# Nanobody mutations at the KH-like domain of Der

The target is the KH-like domain of the GTPase Der from Parasynechococcus marenigrum.

Target sequence: RRVSTSVVNEVLKEALSWRSPPTTRGGRQGRLYYGTQVASRPPSFTLFVNDPKLFGDTYRRYVERQIREGLGFDGTPVKLYWRGKQ

Starting nanobody, numbered sequentially along the chain: QVQLVESGGGLVQAGGSLRLSCAASGFTARIYIMAWYRQAPGKEREWVAAIFSNNGTTKYADSVKGRFTISRDNAKNTVYLQMNSLKPEDTAVYYCYVLSDSSYWGQGTQVTVSA

Co-folded model of the target and the binder:
Amino acid sequence: RRVSTSVVNEVLKEALSWRSPPTTRGGRQGRLYYGTQVASRPPSFTLFVNDPKLFGDTYRRYVERQIREGLGFDGTPVKLYWRGKQ
Amino acid sequence: QVQLVESGGGLVQAGGSLRLSCAASGFTARIYIMAWYRQAPGKEREWVAAIFSNNGTTKYADSVKGRFTISRDNAKNTVYLQMNSLKPEDTAVYYCYVLSDSSYWGQGTQVTVSA
């Protein structure tokens, strides 16, 4: 099943609103600019961020869970690809 | 046409309760999220609670956990916010939100909590 980019981004916006990425010791915080679905089998999403290293494993799992539950992929593996923006 | 109509707001003393309702109509696309937001004068709109349509999972802002309960009926056309143990800090316009093929917002209902 494919989900429109606008819906994907609204779920991502809500997820970040509910729980912000942690801020590093240097005061830098992860920022998510945009996401889109890039595959359906399994559902796979590319997330464009300022710096993928600012999104630790715990936070990545949080976002993954929000996408899976929010977009109705419960019981399905979901893949997230975290890419830095040029 | 899509409509979101909030009701149930009003004036209540601190410690009291209110139940907000949001009647949703005109949706033909899948509904993903139903939620409540609020905006106090001079502040940014803030998220309060959400319910995922797929599995019924509920989520709450820390400021309302244990006091507010979001729910919806089995027909999925109405979402509720039960607000207990209200505080003056809860005073705001409360907005219904639905994510479907787009984001949809209600007109807002005023909640005023007097000391």

Every structure and effect described here comes from a prediction model, and no binding was measured.

## Contacts across the three CDRs

Step 1 applies Y32→N + I33→V + N55→K + T57→K to the binder. In CDR1, Y32 rests against target V7 and L71, and I33 grazes target V11 and W18. In CDR2, N55 hydrogen-bonds to target D74, and T57 grazes target E69. The predicted verdict is greatly reduced binding. The variant cannot be placed reliably, though losing the aromatic ring over a hydrophobic patch may contribute.

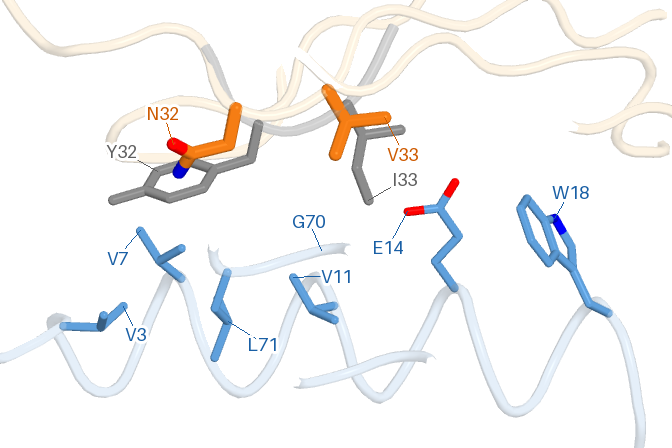
Y32→N and I33→V near target V7, V11, W18 and L71, with old side chains gray, new ones orange and target residues blue. Each close-up shows one of several predicted models, with close polar atoms joined by dashes; the discussion ignores those that don't recur across predictions.

Step 2 alters the starting binder by N54→H + Y97→N. N54 lies against target G72 and hydrogen-bonds to D74, while Y97 in CDR3 leans on target E14. The modelled grip is loosened severely, and no dependable complex emerges. Histidine may fit poorly against the target loop, and asparagine offers much less surface than tyrosine.

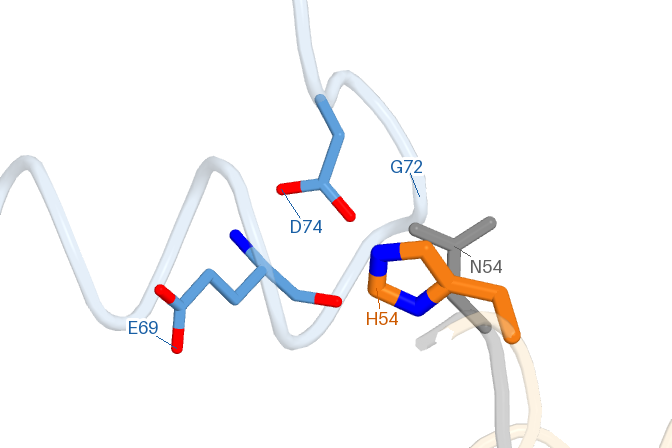
N54→H beside target E69, G72 and D74, overlaid on the earlier design's pose.

Step 3 tests Y32→W + Y97→H + S100→L + S103→E. Y32 covers target V7 and L71, Y97 meets target E14, S100 brushes target V7, and S103 hydrogen-bonds to target E10. Predicted recognition is far poorer than for the starting design, and the binding geometry is uncertain. Repulsion between the new glutamate and target E10 is one possible cause.

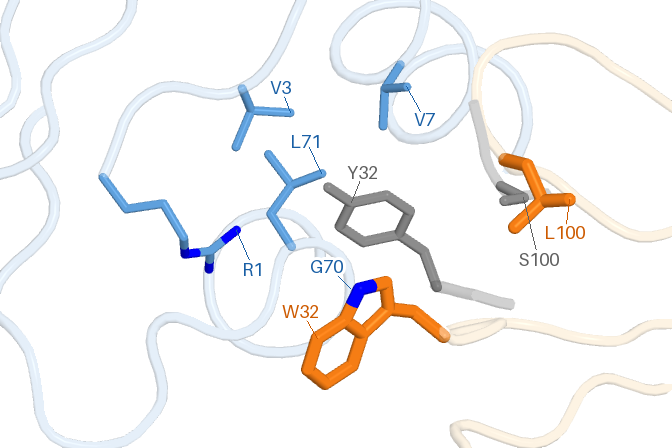
Y32→W and S100→L near target V3, V7 and L71, overlaid on the earlier design's pose.

Step 4 introduces S53→A + S103→I. S53 in CDR2 has no lasting target contact, whereas S103 hydrogen-bonds to target E10. As a result of the pair, predicted affinity is gained, and both mutations are carried forward. A53 stays clear of the target, I103 lies against target E10, and binder Y97 gains a hydrogen bond to target E14. Isoleucine may suit the nonpolar stem of the glutamate, although its effect is not isolated.

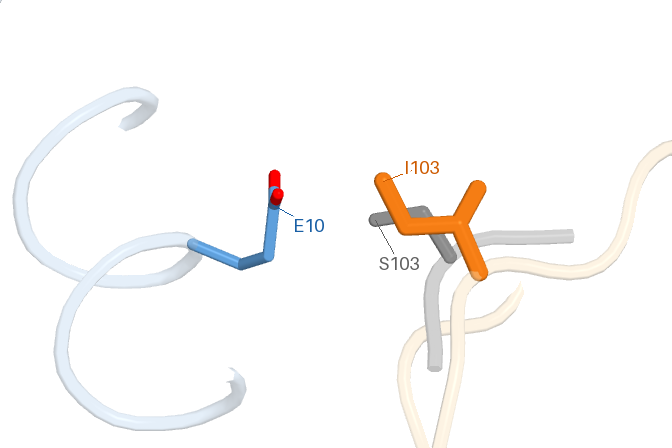
S103→I beside target E10.

## Around target W18

Step 5 makes R30→W + K59→I. R30 in CDR1 sits near the like-charged target R1, and K59 in CDR2 lies along target W18 while hydrogen-bonding to Q66. If these mutations are applied, binding is predicted to fall sharply. W30 finds no stable partner. I59 keeps the W18 contact, and binder I33 moves against that ring, but the bond to Q66 disappears. Lysine may serve well because it combines a nonpolar stem with a polar tip.

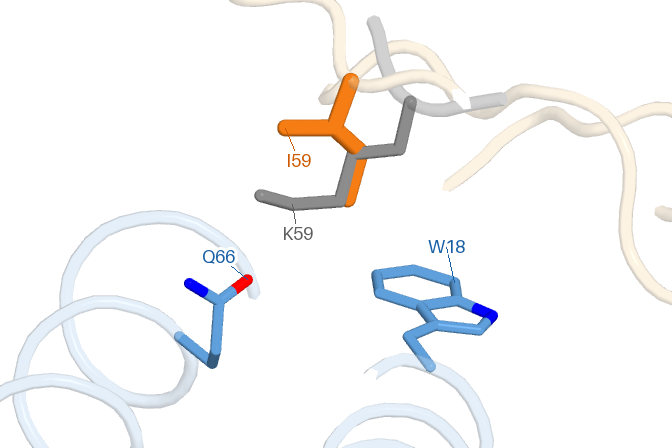
K59→I beside target W18 and Q66.

Step 6 introduces F52→L + D101→E. F52 in CDR2 contacts target W18, E69 and G70, and D101 in CDR3 skims target S6. The computed reading is a gain in affinity, so both mutations are kept. L52 retains W18 and E69 but leaves G70, while E101 lightly reaches target S6 and V7. Binder I33 now presses on target E14 and W18, suggesting that the smaller leucine may let neighboring side chains settle closer.

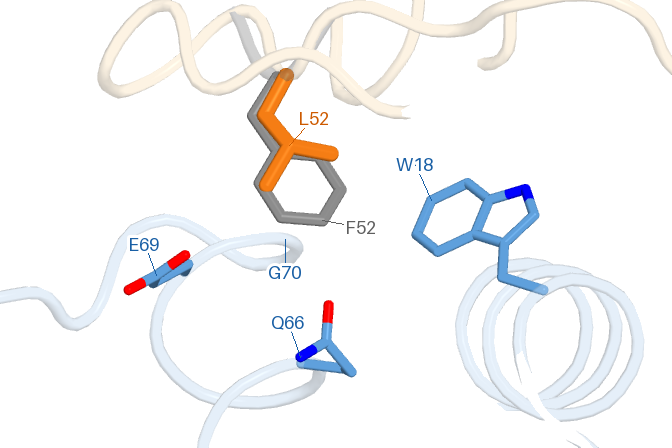
F52→L among target W18, Q66, E69 and G70.

Step 7 tests I33→L + I103→A. I33 presses on target E14 and W18, and I103 on target E10. The predicted verdict is reduced binding relative to the step 6 design. L33 only grazes E14, A103 only grazes E10, and the hydrogen bond from binder Y97 shifts from E14 to E10. Looser packing at both mutated sites is a likely explanation.

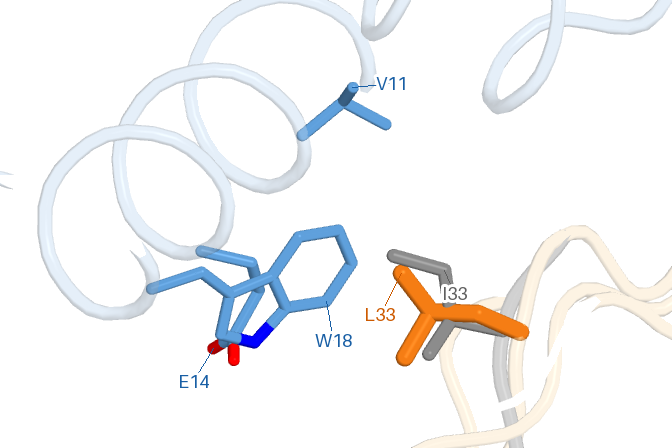
I33→L near target V11, E14 and W18.

Step 8 alters the binder by I33→L + A50→Q + T57→Q + E101→L. I33 contacts target E14 and W18, and A50 in CDR2 also meets W18. T57 and E101 lightly touch target E69 and S6/V7, respectively. The modelled grip is greatly loosened, with no trustworthy placement. Glutamine may crowd W18 where alanine fits, but the other mutations could also be responsible.

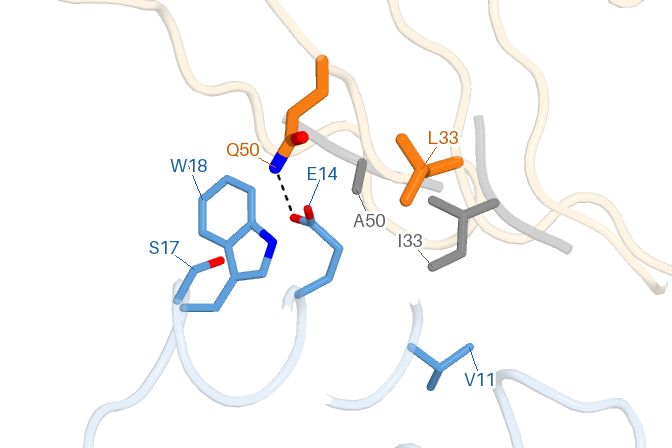
I33→L and A50→Q near target E14, S17 and W18.

Step 9 applies L52→I + N54→A + T57→S + E101→D. L52 contacts target W18 and E69, and N54 meets target G72 and hydrogen-bonds to D74. T57 brushes target E69, and E101 brushes target S6 and V7. Predicted recognition is poorer than for the best design so far. I52, S57 and D101 preserve their positions' contacts, but A54 merely skims E69 and G72. The missing bond to D74 is the most visible cost.

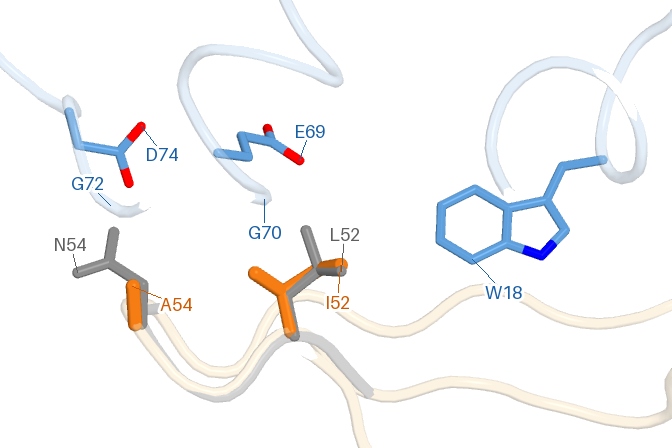
L52→I and N54→A near target W18, E69, G72 and D74.

## The target's E10–E14 helix face and its surroundings

Step 10 combines I33→L + Y97→G. I33 rests on target E14 and W18, and Y97 hydrogen-bonds to E14. As a result, much predicted affinity is lost. L33 scarcely reaches E14, and G97 makes no persistent contact. Binder Y37 also loses its hydrogen bond to E14, and binder A50 and L52 come away from W18. These two positions may therefore help seat the wider interface.

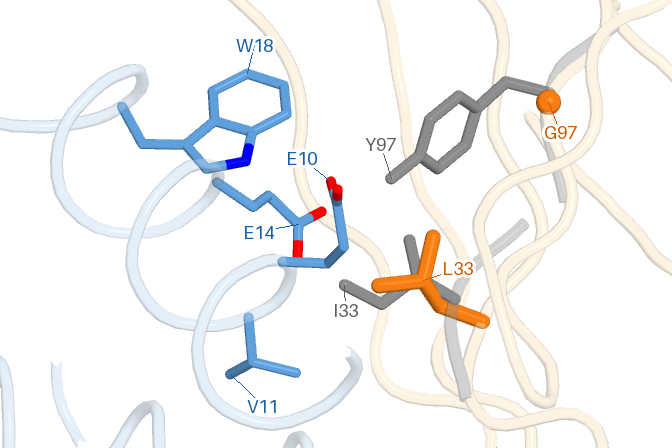
I33→L and Y97→G near target E10, E14 and W18.

Step 11 makes R30→W + Y97→Q. R30 lies near target R1, and Y97 hydrogen-bonds to target E14. With these mutations, binding is expected to drop steeply. W30 has no lasting contact, while Q97 still bonds to E14. Keeping that bond is not enough here, so the tyrosine ring, the arginine or both probably matter.

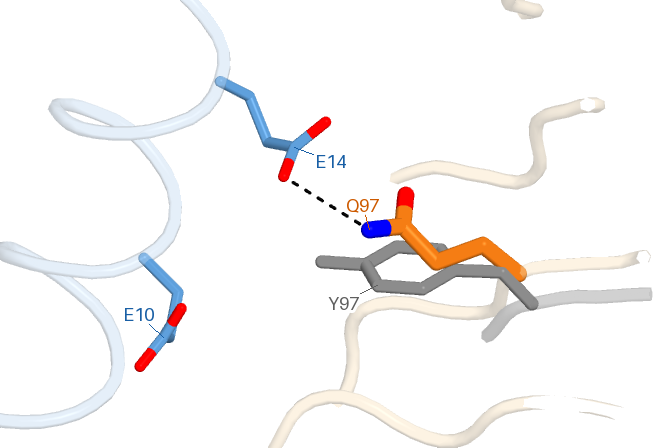
Y97→Q beside target E10 and E14.

Step 12 tests R30→L + L99→M. R30 neighbors target R1, and L99 in CDR3 sits against target E10. The computed reading is a large loss in affinity, and the binder's position is unresolved. Flexible methionine may fit less snugly than leucine, but the arginine replacement prevents a clear attribution.

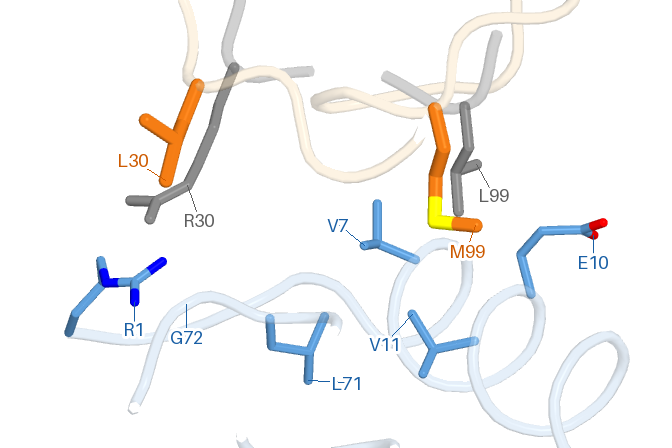
L99→M and R30→L near target R1, V7, E10 and L71.

## The target's E69–D74 segment and neighboring contacts

Step 13 applies L52→I + N54→G + T57→N + Y97→E. L52 contacts target W18 and E69, N54 engages target G72 and D74, T57 skims target E69, and Y97 bonds to target E14. The predicted verdict is greatly reduced binding, without a reliable complex. Glycine cannot supply a side-chain bond to D74, and E97 would bring negative charge toward target E10 and E14.

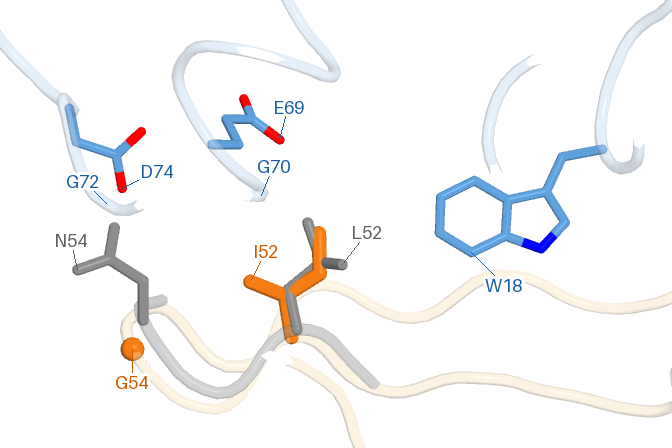
L52→I and N54→G near target W18, E69, G72 and D74, overlaid on the earlier design's pose.

Step 14 alters the binder by Y32→S + E101→I. Y32 covers target V7 and L71, and E101 brushes target S6 and V7. The modelled grip is loosened drastically, and no clear arrangement is found. Serine is probably too small to cover the hydrophobic patch, though I101 may also contribute.

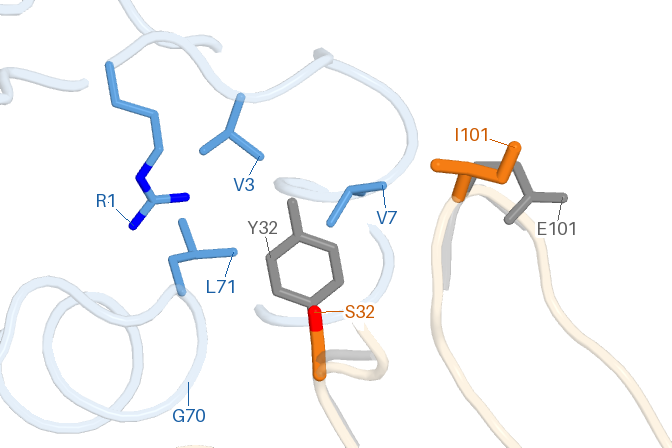
Y32→S and E101→I near target V3, V7 and L71, with the variant overlaid on the earlier design's pose.

Step 15 introduces R30→D + T57→K. R30 is close to target R1, and T57 grazes target E69. Predicted recognition is far poorer than for the best design so far. D30 finds no stable partner despite its opposite charge to R1. K57 forms a salt bridge with E69, while binder N54 trades its bond to target D74 for one to the backbone of G70. That rearrangement or the loss of arginine may outweigh the new charge pair.

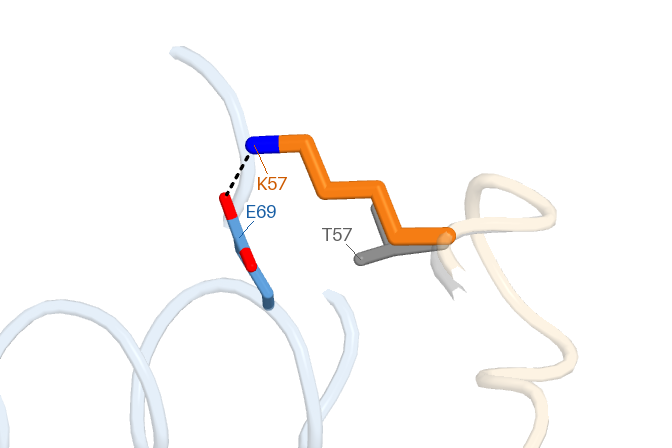
T57→K beside target E69.

Step 16 combines A29→S + T57→N + Y97→W + S102→R. A29 in CDR1 and S102 in CDR3 have no lasting contacts, T57 grazes target E69, and Y97 bonds to target E14. As a result, predicted affinity is gained, and all four mutations are carried forward. N57 hydrogen-bonds to E69, and W97 lies against E14, which binder I33 no longer presses on. S29 and R102 remain unengaged. The broad ring and new polar contact plausibly help, but neither is isolated, and N57 was also present in the step 13 loss.

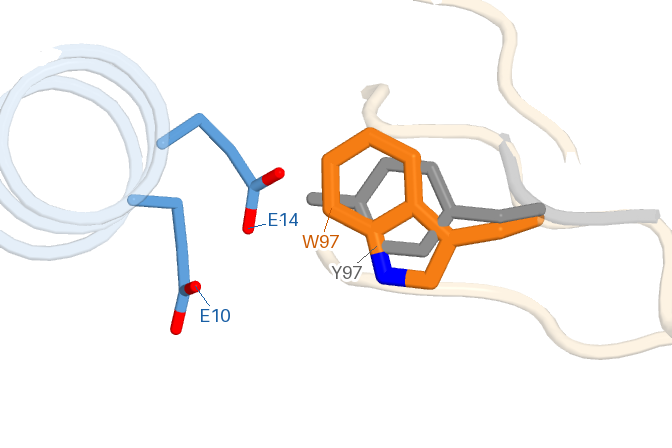
Y97→W beside target E10 and E14.

Step 17 makes Y32→F + I103→L. Y32 rests on target V7 and L71, and I103 on target E10. If this pair is applied, binding is predicted to fall far below that of the step 16 design. The variant has no dependable placement. The earlier contacts do not explain so large an effect from conservative mutations, although the tyrosine hydroxyl or isoleucine's branching may matter.

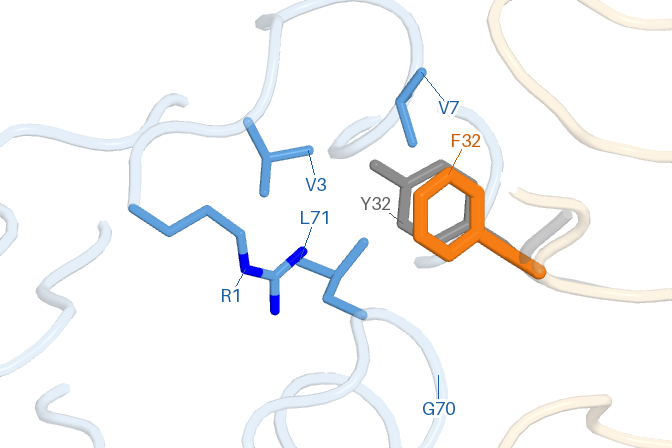
Y32→F near target V3, V7 and L71, overlaid on the earlier design's pose.

Step 18 tests N54→G + S100→A. N54 meets target G72 and hydrogen-bonds to D74, and S100 brushes target V7. The computed reading is a loss in affinity. A100 keeps the light contact, whereas G54 disengages, making the lost loop contacts the likelier cause.

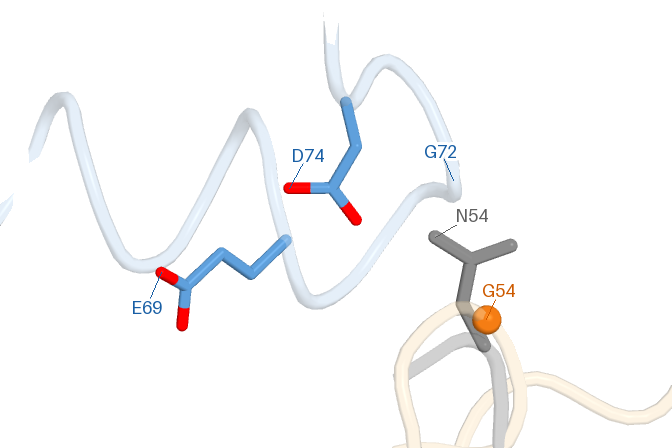
N54→G near target E69, G72 and D74.

## The interface as a whole

The best design overall comes from step 16 and carries A29→S + F52→L + S53→A + T57→N + Y97→W + D101→E + S102→R + S103→I. Its interface is modelled with confidence, and its predicted binding is far better than that of the starting nanobody.

Final sequence: QVQLVESGGGLVQAGGSLRLSCAASGFTSRIYIMAWYRQAPGKEREWVAAILANNGNTKYADSVKGRFTISRDNAKNTVYLQMNSLKPEDTAVYYCWVLSERIYWGQGTQVTVSA

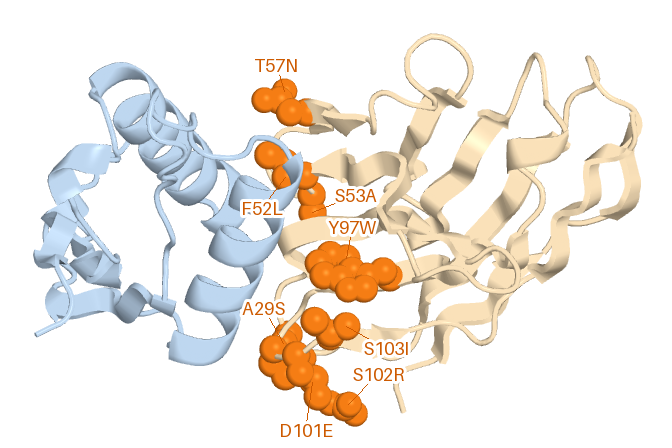
The whole final complex, with the target pale blue, the binder pale orange and side chains that differ from the start as orange spheres.

The predictions favor close packing around target W18, supplied by binder I33, framework W47, a small A50, L52 and the stem of K59. Along the target's E10–E14 face, they favor a large aromatic at binder position 97 and branched hydrophobic residues at 99 and 103, specifically leucine and isoleucine. Tyrosine at binder position 32 is preferred over the target's V7/L71 patch.

Polar side chains complete the modelled interface through hydrogen bonds from binder Y37 to target E14, N54 to D74, N57 to E69, and K59 to Q66.

The predictions argue against small or acidic residues at binder position 97, and against replacing Y32, I33 or N54. They also favor keeping R30, although its only noted neighbor is the like-charged target R1 and the contacts do not explain the preference. Because every step combines mutations, these preferences are inferences, strongest where several variants agree.